The binder covers a helical face of a bacterial four helix bundle protein, where a hydrophobic strip lies between acidic and basic side chains. The binder is a helical miniprotein of 73 residues that meets this face with its second and fourth helices.

Target sequence: MRNSNGYRNFIAWQKANFLAHFIYNITQKFPKEELFGLTSQMRRCALSVCANIAEGYSRKTSRDKGNFYHIAIGSLTELEFFIDFAFERKYITQSDYVKVLPIHIETAKVLRGLLKAT

Starting binder sequence: QDLTWSEIRELLKVAMEEGGEKEVRAILAQFGLAPDDGSLPDEEEVEALDEEDRAEFLRKMQKFVRAVAAGAQ

Modelled complex:
């Protein structure tokens, strides 16, 4: 029988997934010279948030779950650095940059809430 | 160099006329600082946030005002 949606039911995962898609959309506009540089690094980082939430969901103990959620938080912080750097390089428009600020805040707040509940 | 909330608030008043008011309002709501009259919070309201929330709020709002100032030239 089909199981529930699993980690896809976590609000933290849903917010991280939305952020990751946003990052994929804005990095499409980056210079091709960045394809294997900043573009790939930012996409890897954004997906890492989602992947570590999913991994924590599958773990049995609160300690193991918490370890993966902490890794997800670290990736979210690393992503913030990349967003800021890409903006300074003028790869991200002002409009997209200000849009990502509340998206990143929401993901961080919900992910920290998930960790706290663990 | 870090801006005070008083400095950020004055810059926000100008910056919101340039666009991004929706995003500022979203951030205010995320921290419980979005009163019904639409005013920006005063220093006392921001200081009432717990330390982690206050640091994140100020950091993100400073990023907003600097980004708008950079694009307004």

All structures and outcomes here come from computation, and none from experiment. Each design is built on and compared with the incumbent, the best design so far. Residues are the binder's unless assigned to the target.

Problem: What do E23D in helix 2 and E56K and K60A in helix 4 do together?

Solution: Predicted affinity decreases sharply, and no reliable complex emerges. Ala60 cannot replace the Lys60 salt bridge to target Glu80, and offers less bulk against target Leu101 and Ile105. That may outweigh relieving the repulsion between Glu56 and target Glu80, although the shorter Asp23 could also contribute.

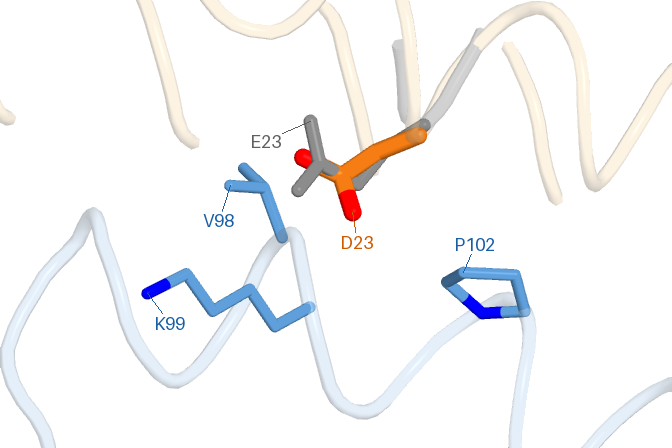
E23D beside target Val98, Lys99 and Pro102, with the old side chain gray, the new one orange and target residues blue. Each close-up shows one of several predicted models, with close polar atoms joined by dashes; some don't hold up in repeat predictions, and the text doesn't count them.

Problem: How does helix 4 respond to E52D and D53L?

Solution: Computed binding goes far down, leaving the binder's placement uncertain. Glu52 and Asp53 originally pair with target Arg112 and Lys109, respectively. Shortening one acid and removing the other plausibly loosens this basic edge.

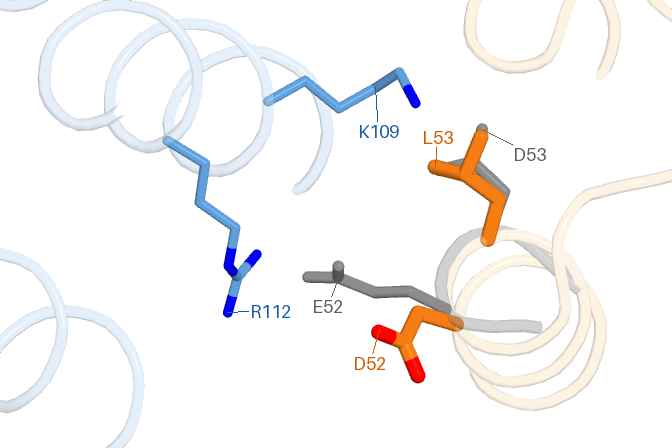
D53L and E52D, overlaid on the earlier pose, near target Lys109 and Arg112.

Problem: What happens with K60F alone, in helix 4?

Solution: Predicted affinity is much higher, and this design becomes the incumbent. Lys60's salt bridge to target Glu80 and hydrogen bond to target His104 give way to a ring lying against both, along with target Leu101 and Ile105. An aromatic group probably fills this partly hydrophobic site better, without the cost of burying a charge.

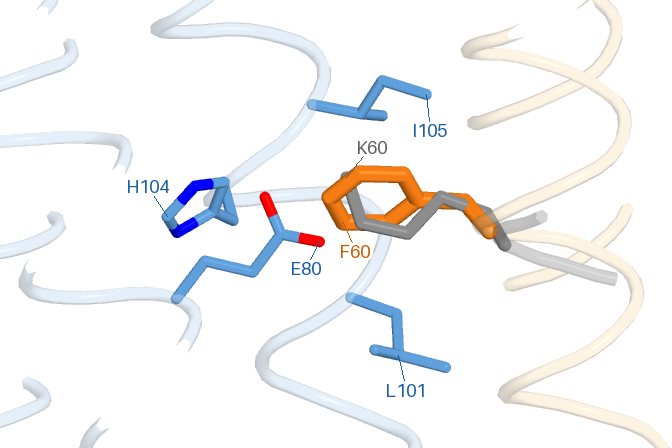
K60F among target Glu80, Leu101, His104 and Ile105.

Problem: What does G20Y do in helix 2?

Solution: Predicted affinity is essentially unchanged, so the incumbent stays. Where glycine has no lasting contact, tyrosine hydrogen-bonds to target Gln94 and rests on target Ser95 and Val98. Losses elsewhere, including the Glu52 salt bridge to target Arg112, may cancel the gain.

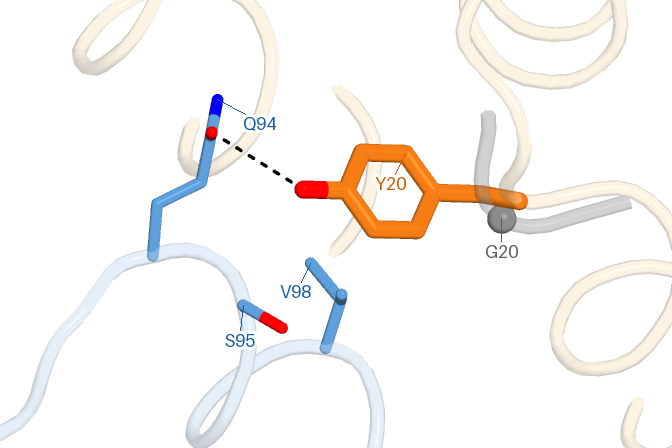
G20Y near target Gln94, Ser95 and Val98.

Problem: How does F60H fare alongside the loop substitution A72Q?

Solution: The pair is predicted to impair binding. Of the phenylalanine's partners, His60 keeps only target Ile105, while position 72 stays off the interface. The smaller, more polar ring is the likelier cause.

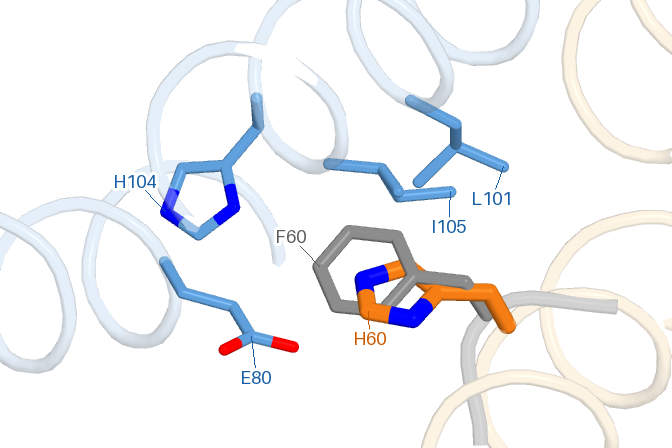
F60H with target Glu80, Leu101, His104 and Ile105.

Problem: What follows from F31D in helix 2 with K63V in helix 4?

Solution: Predicted affinity is far lower, with no dependable docking. In the incumbent, Phe31 leans on target Ile105 and Lys109, and Lys63 bridges to target Glu80 and Asp84. Aspartate lacks the nonpolar surface and valine the charge, so either could be responsible.

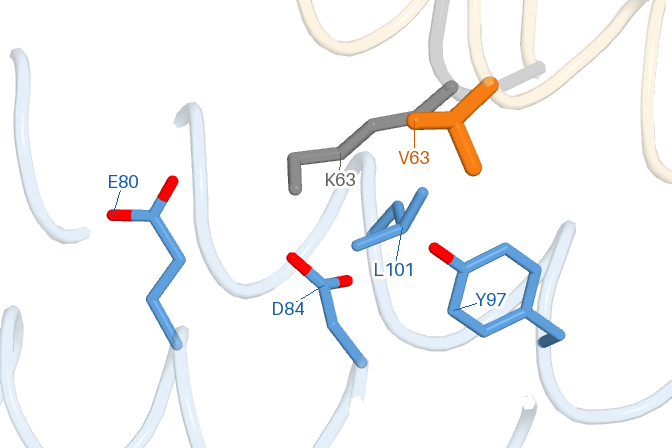
K63V near target Glu80, Asp84, Tyr97 and Leu101.

Problem: What about K63R and V68I in helix 4, plus A72I in the loop?

Solution: Computed binding goes down steeply, and the complex is poorly defined. Arginine keeps the charge, but its broad tip may not fit where Lys63 lies against target Tyr97 and Leu101. Val68 only grazes the target and Ala72 has no stable contact, yet neither substitution can be cleared.

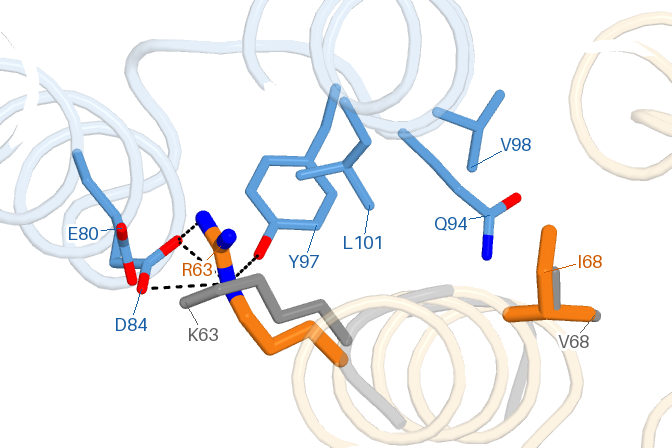
K63R and V68I with target Glu80, Asp84, Gln94, Tyr97, Val98 and Leu101.

Problem: What is the effect of two methionines in helix 4, E52M and A67M?

Solution: They are predicted to impair binding severely. Met52 gives up the salt bridge to target Arg112. Met67 keeps alanine's contacts with target Phe87 and Tyr97 and extends to target Asp84 and Glu88, but Phe60 and Lys63 lose some packing, suggesting that the extra bulk displaces the helix.

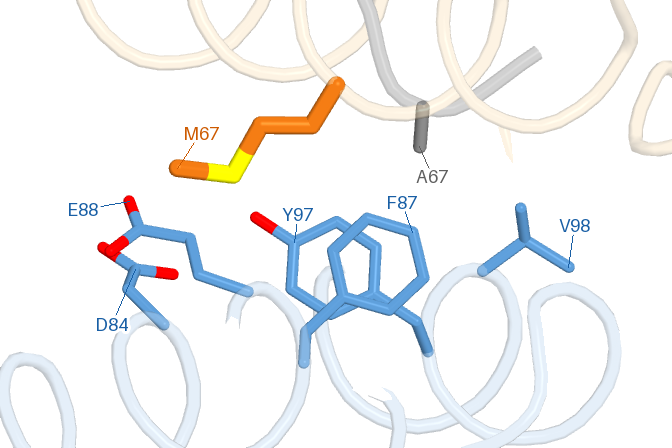
A67M among target Asp84, Phe87, Glu88, Tyr97 and Val98.

Problem: How does E23S in helix 2 combine with E56D and R59H in helix 4?

Solution: Predicted affinity decreases greatly. Ser23 hydrogen-bonds to the backbone of target Val98 but loses target Lys99, and Asp56 trades packing against target Ile105 for a salt bridge to target Arg112. His59 makes a hydrogen bond to target Glu80 where arginine makes a salt bridge. The new polar contacts apparently cannot repay the losses.

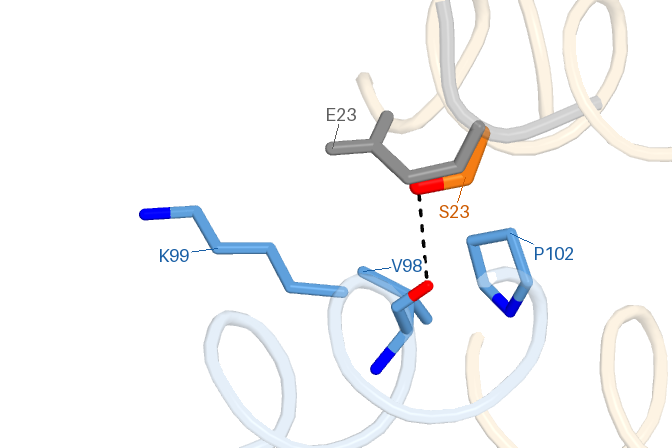
E23S beside target Val98, Lys99 and Pro102.

Problem: Where does Q30N in helix 2, with R59Y and K63F, lead?

Solution: Predicted affinity is much lower, and the binder finds no convincing position. Asparagine may fall short of Gln30's hydrogen bond to target Glu106, while the aromatic residues remove the positive charges facing target Glu80 and Asp84.

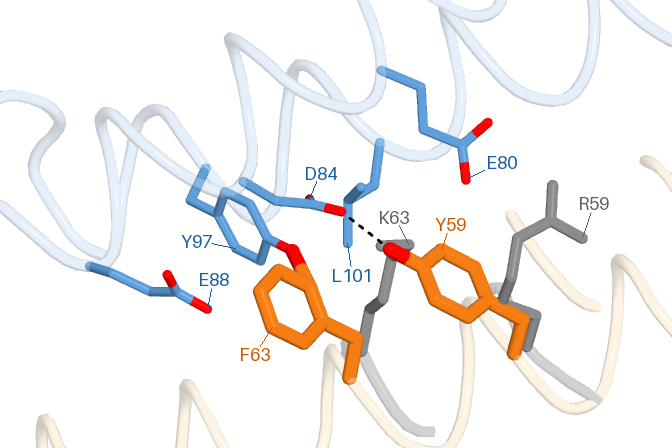
K63F and R59Y near target Glu80, Asp84, Glu88, Tyr97 and Leu101.

Problem: What comes of K63M, F64V and A67Y, all in helix 4?

Solution: Computed binding goes down heavily, without a trustworthy structure. Methionine cannot form Lys63's salt bridges, and valine offers less than Phe64 to target Val98 and Leu101. Tyrosine may also crowd target Phe87 and Tyr97, where alanine fits.

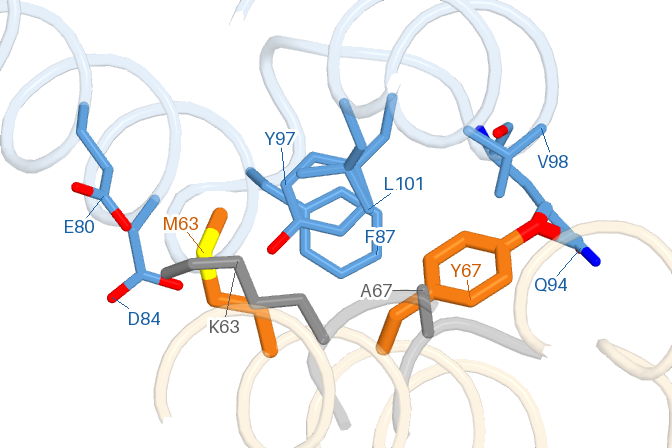
K63M and A67Y with target Glu80, Asp84, Phe87, Gln94, Tyr97, Val98 and Leu101.

Problem: What does F31E do by itself?

Solution: Predicted affinity decreases. Glu31 gains a salt bridge to target Lys109 but loses the ring's packing against that residue and target Ile105. Nonpolar coverage seems worth more here than a charge pair.

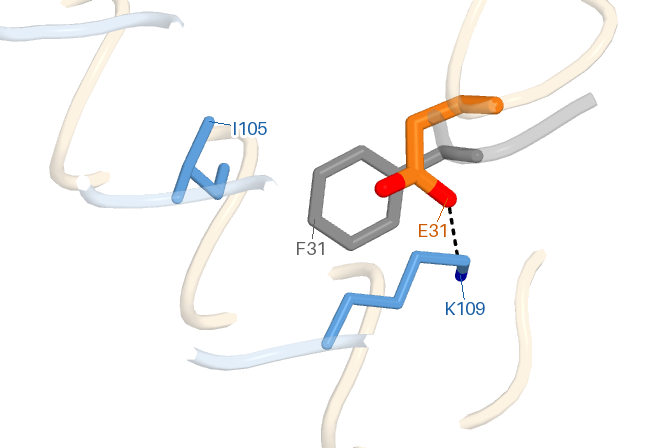
F31E beside target Ile105 and Lys109.

Problem: How do V14P in helix 1 and F31Y in helix 2 fare?

Solution: The design is predicted to improve binding, and both substitutions join K60F in the incumbent. Tyr31 meets target Ile105 and Lys109 just as phenylalanine does, and position 14 has no regular target contact before or after. The contacts do not explain the gain or show which substitution supplies it.

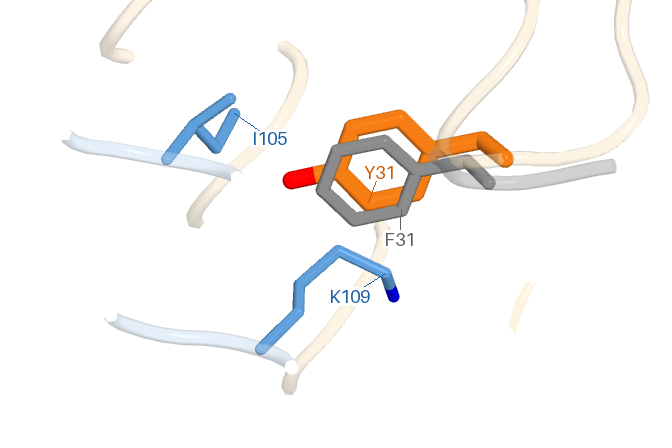
F31Y beside target Ile105 and Lys109.

Problem: What is the effect of A72S in the loop?

Solution: Computed binding holds about level, and the incumbent remains. Neither alanine nor serine engages the target steadily, which probably explains the indifference.

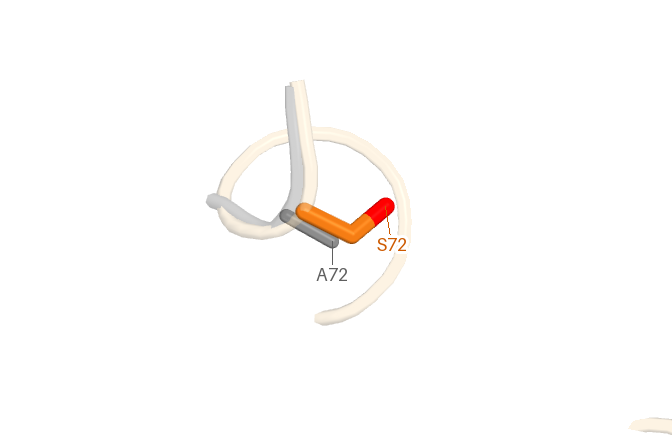
A72S, with no target residue near enough to draw.

Problem: What happens when E23D comes alone?

Solution: Predicted affinity is lower. Asp23 still touches target Val98 and Lys99 but no longer reaches target Pro102. Since the charge is the same, glutamate's extra length appears to matter.

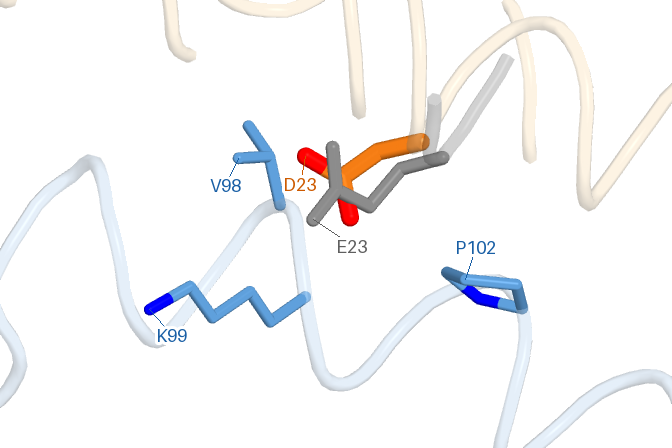
E23D near target Val98, Lys99 and Pro102.

Problem: What results from I27V in helix 2 together with R59Y?

Solution: Predicted affinity decreases markedly. Valine keeps isoleucine's contact with target Pro102 but loses target Ile105, which Tyr31 also leaves. Tyr59 touches and hydrogen-bonds to target Glu80 in place of the salt bridge. Thinner packing and lost charge pairing may both contribute.

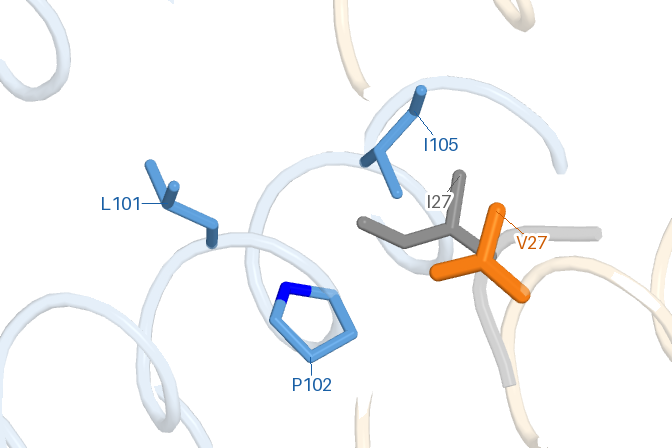
I27V with target Leu101, Pro102 and Ile105.

Problem: How does G20Y behave with E45A in helix 3 and F64L in helix 4?

Solution: Computed binding goes up, and all three pass into the incumbent. Gly20 only brushes target Val98, whereas Tyr20 covers target Gln94, Ser95 and Val98 and hydrogen-bonds to the glutamine, as do the backbones of Ala67 and Val68. Leu64 retains phenylalanine's contacts with target Val98 and Leu101, and position 45 stays off the interface. Because G20Y alone makes little difference in an earlier incumbent, the gain cannot be assigned to it.

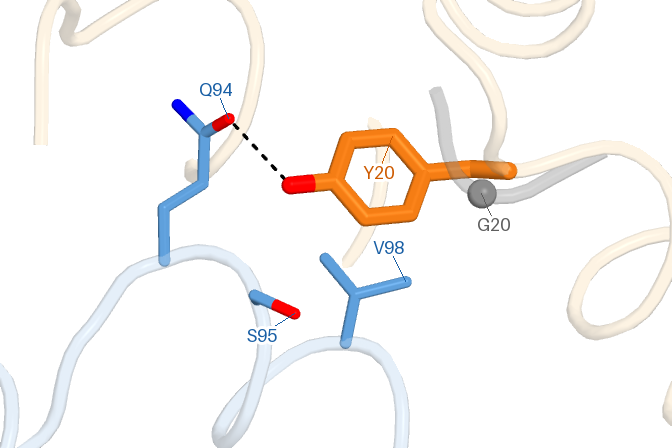
G20Y beside target Gln94, Ser95 and Val98.

Problem: What does K63E do in helix 4?

Solution: It is predicted to impair binding greatly. Salt bridges to target Glu80 and Asp84 become close approaches between negative charges, and Phe60 loses contact with target Leu101 and His104. Repulsion likely disturbs the neighboring packing.

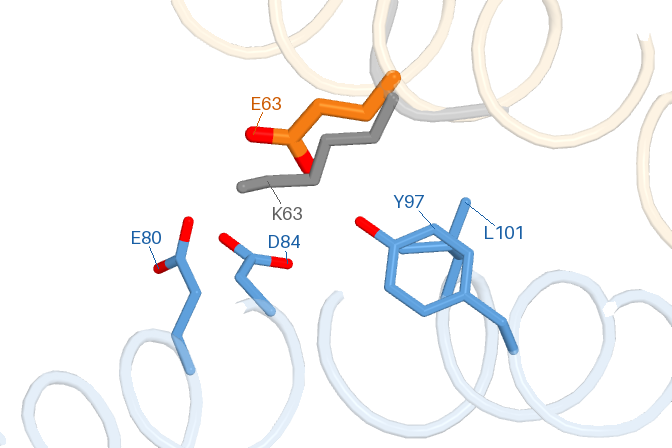
K63E near target Glu80, Asp84, Tyr97 and Leu101.

Problem: What about A26V in helix 2, with F60K and A67P in helix 4?

Solution: Predicted affinity is far lower, and no credible bound arrangement appears. Lys60 undoes the earlier aromatic gain. Proline may distort the helix where Ala67 meets target Phe87, Gln94 and Tyr97, and valine adds bulk where Ala26 touches target Pro102. Their separate effects are unknown.

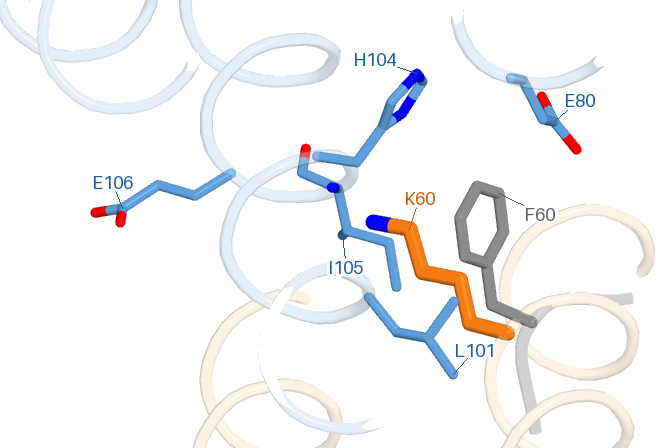
F60K, overlaid on the earlier pose, with target Glu80, Leu101, His104, Ile105 and Glu106.

The best design overall carries V14P, G20Y, F31Y, E45A, K60F and F64L. Its interface is modelled with confidence, and its predicted affinity is much higher than that of the starting binder.

Final binder sequence: QDLTWSEIRELLKPAMEEGYEKEVRAILAQYGLAPDDGSLPDEEAVEALDEEDRAEFLRFMQKLVRAVAAGAQ

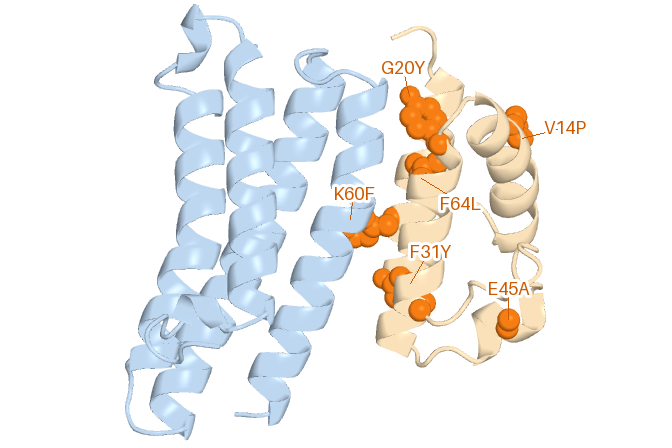
The whole final complex, with the target pale blue, the binder pale orange and side chains that differ from the start as orange spheres.

The predictions favor a binder that covers the target's hydrophobic strip and matches the charges beside it. The clearest preferences are phenylalanine at 60, against target Leu101, His104 and Ile105, and lysine at 63, facing target Glu80 and Asp84. An aromatic ring at 31 and the reach of glutamate at 23 are also favored.

Evidence from combined substitutions, which is less certain, supports isoleucine at 27, arginine at 59, a small alanine at 67, and acids at 52 and 53 near the target's basic edge. Leucine or phenylalanine serves at 64, and tyrosine at 20 extends the interface without a clear benefit of its own. The predictions argue against an acid at 63 or 31, shortened side chains over the strip, and bulk or proline at 67. Here, trading nonpolar packing for a new polar contact tends to lower predicted affinity.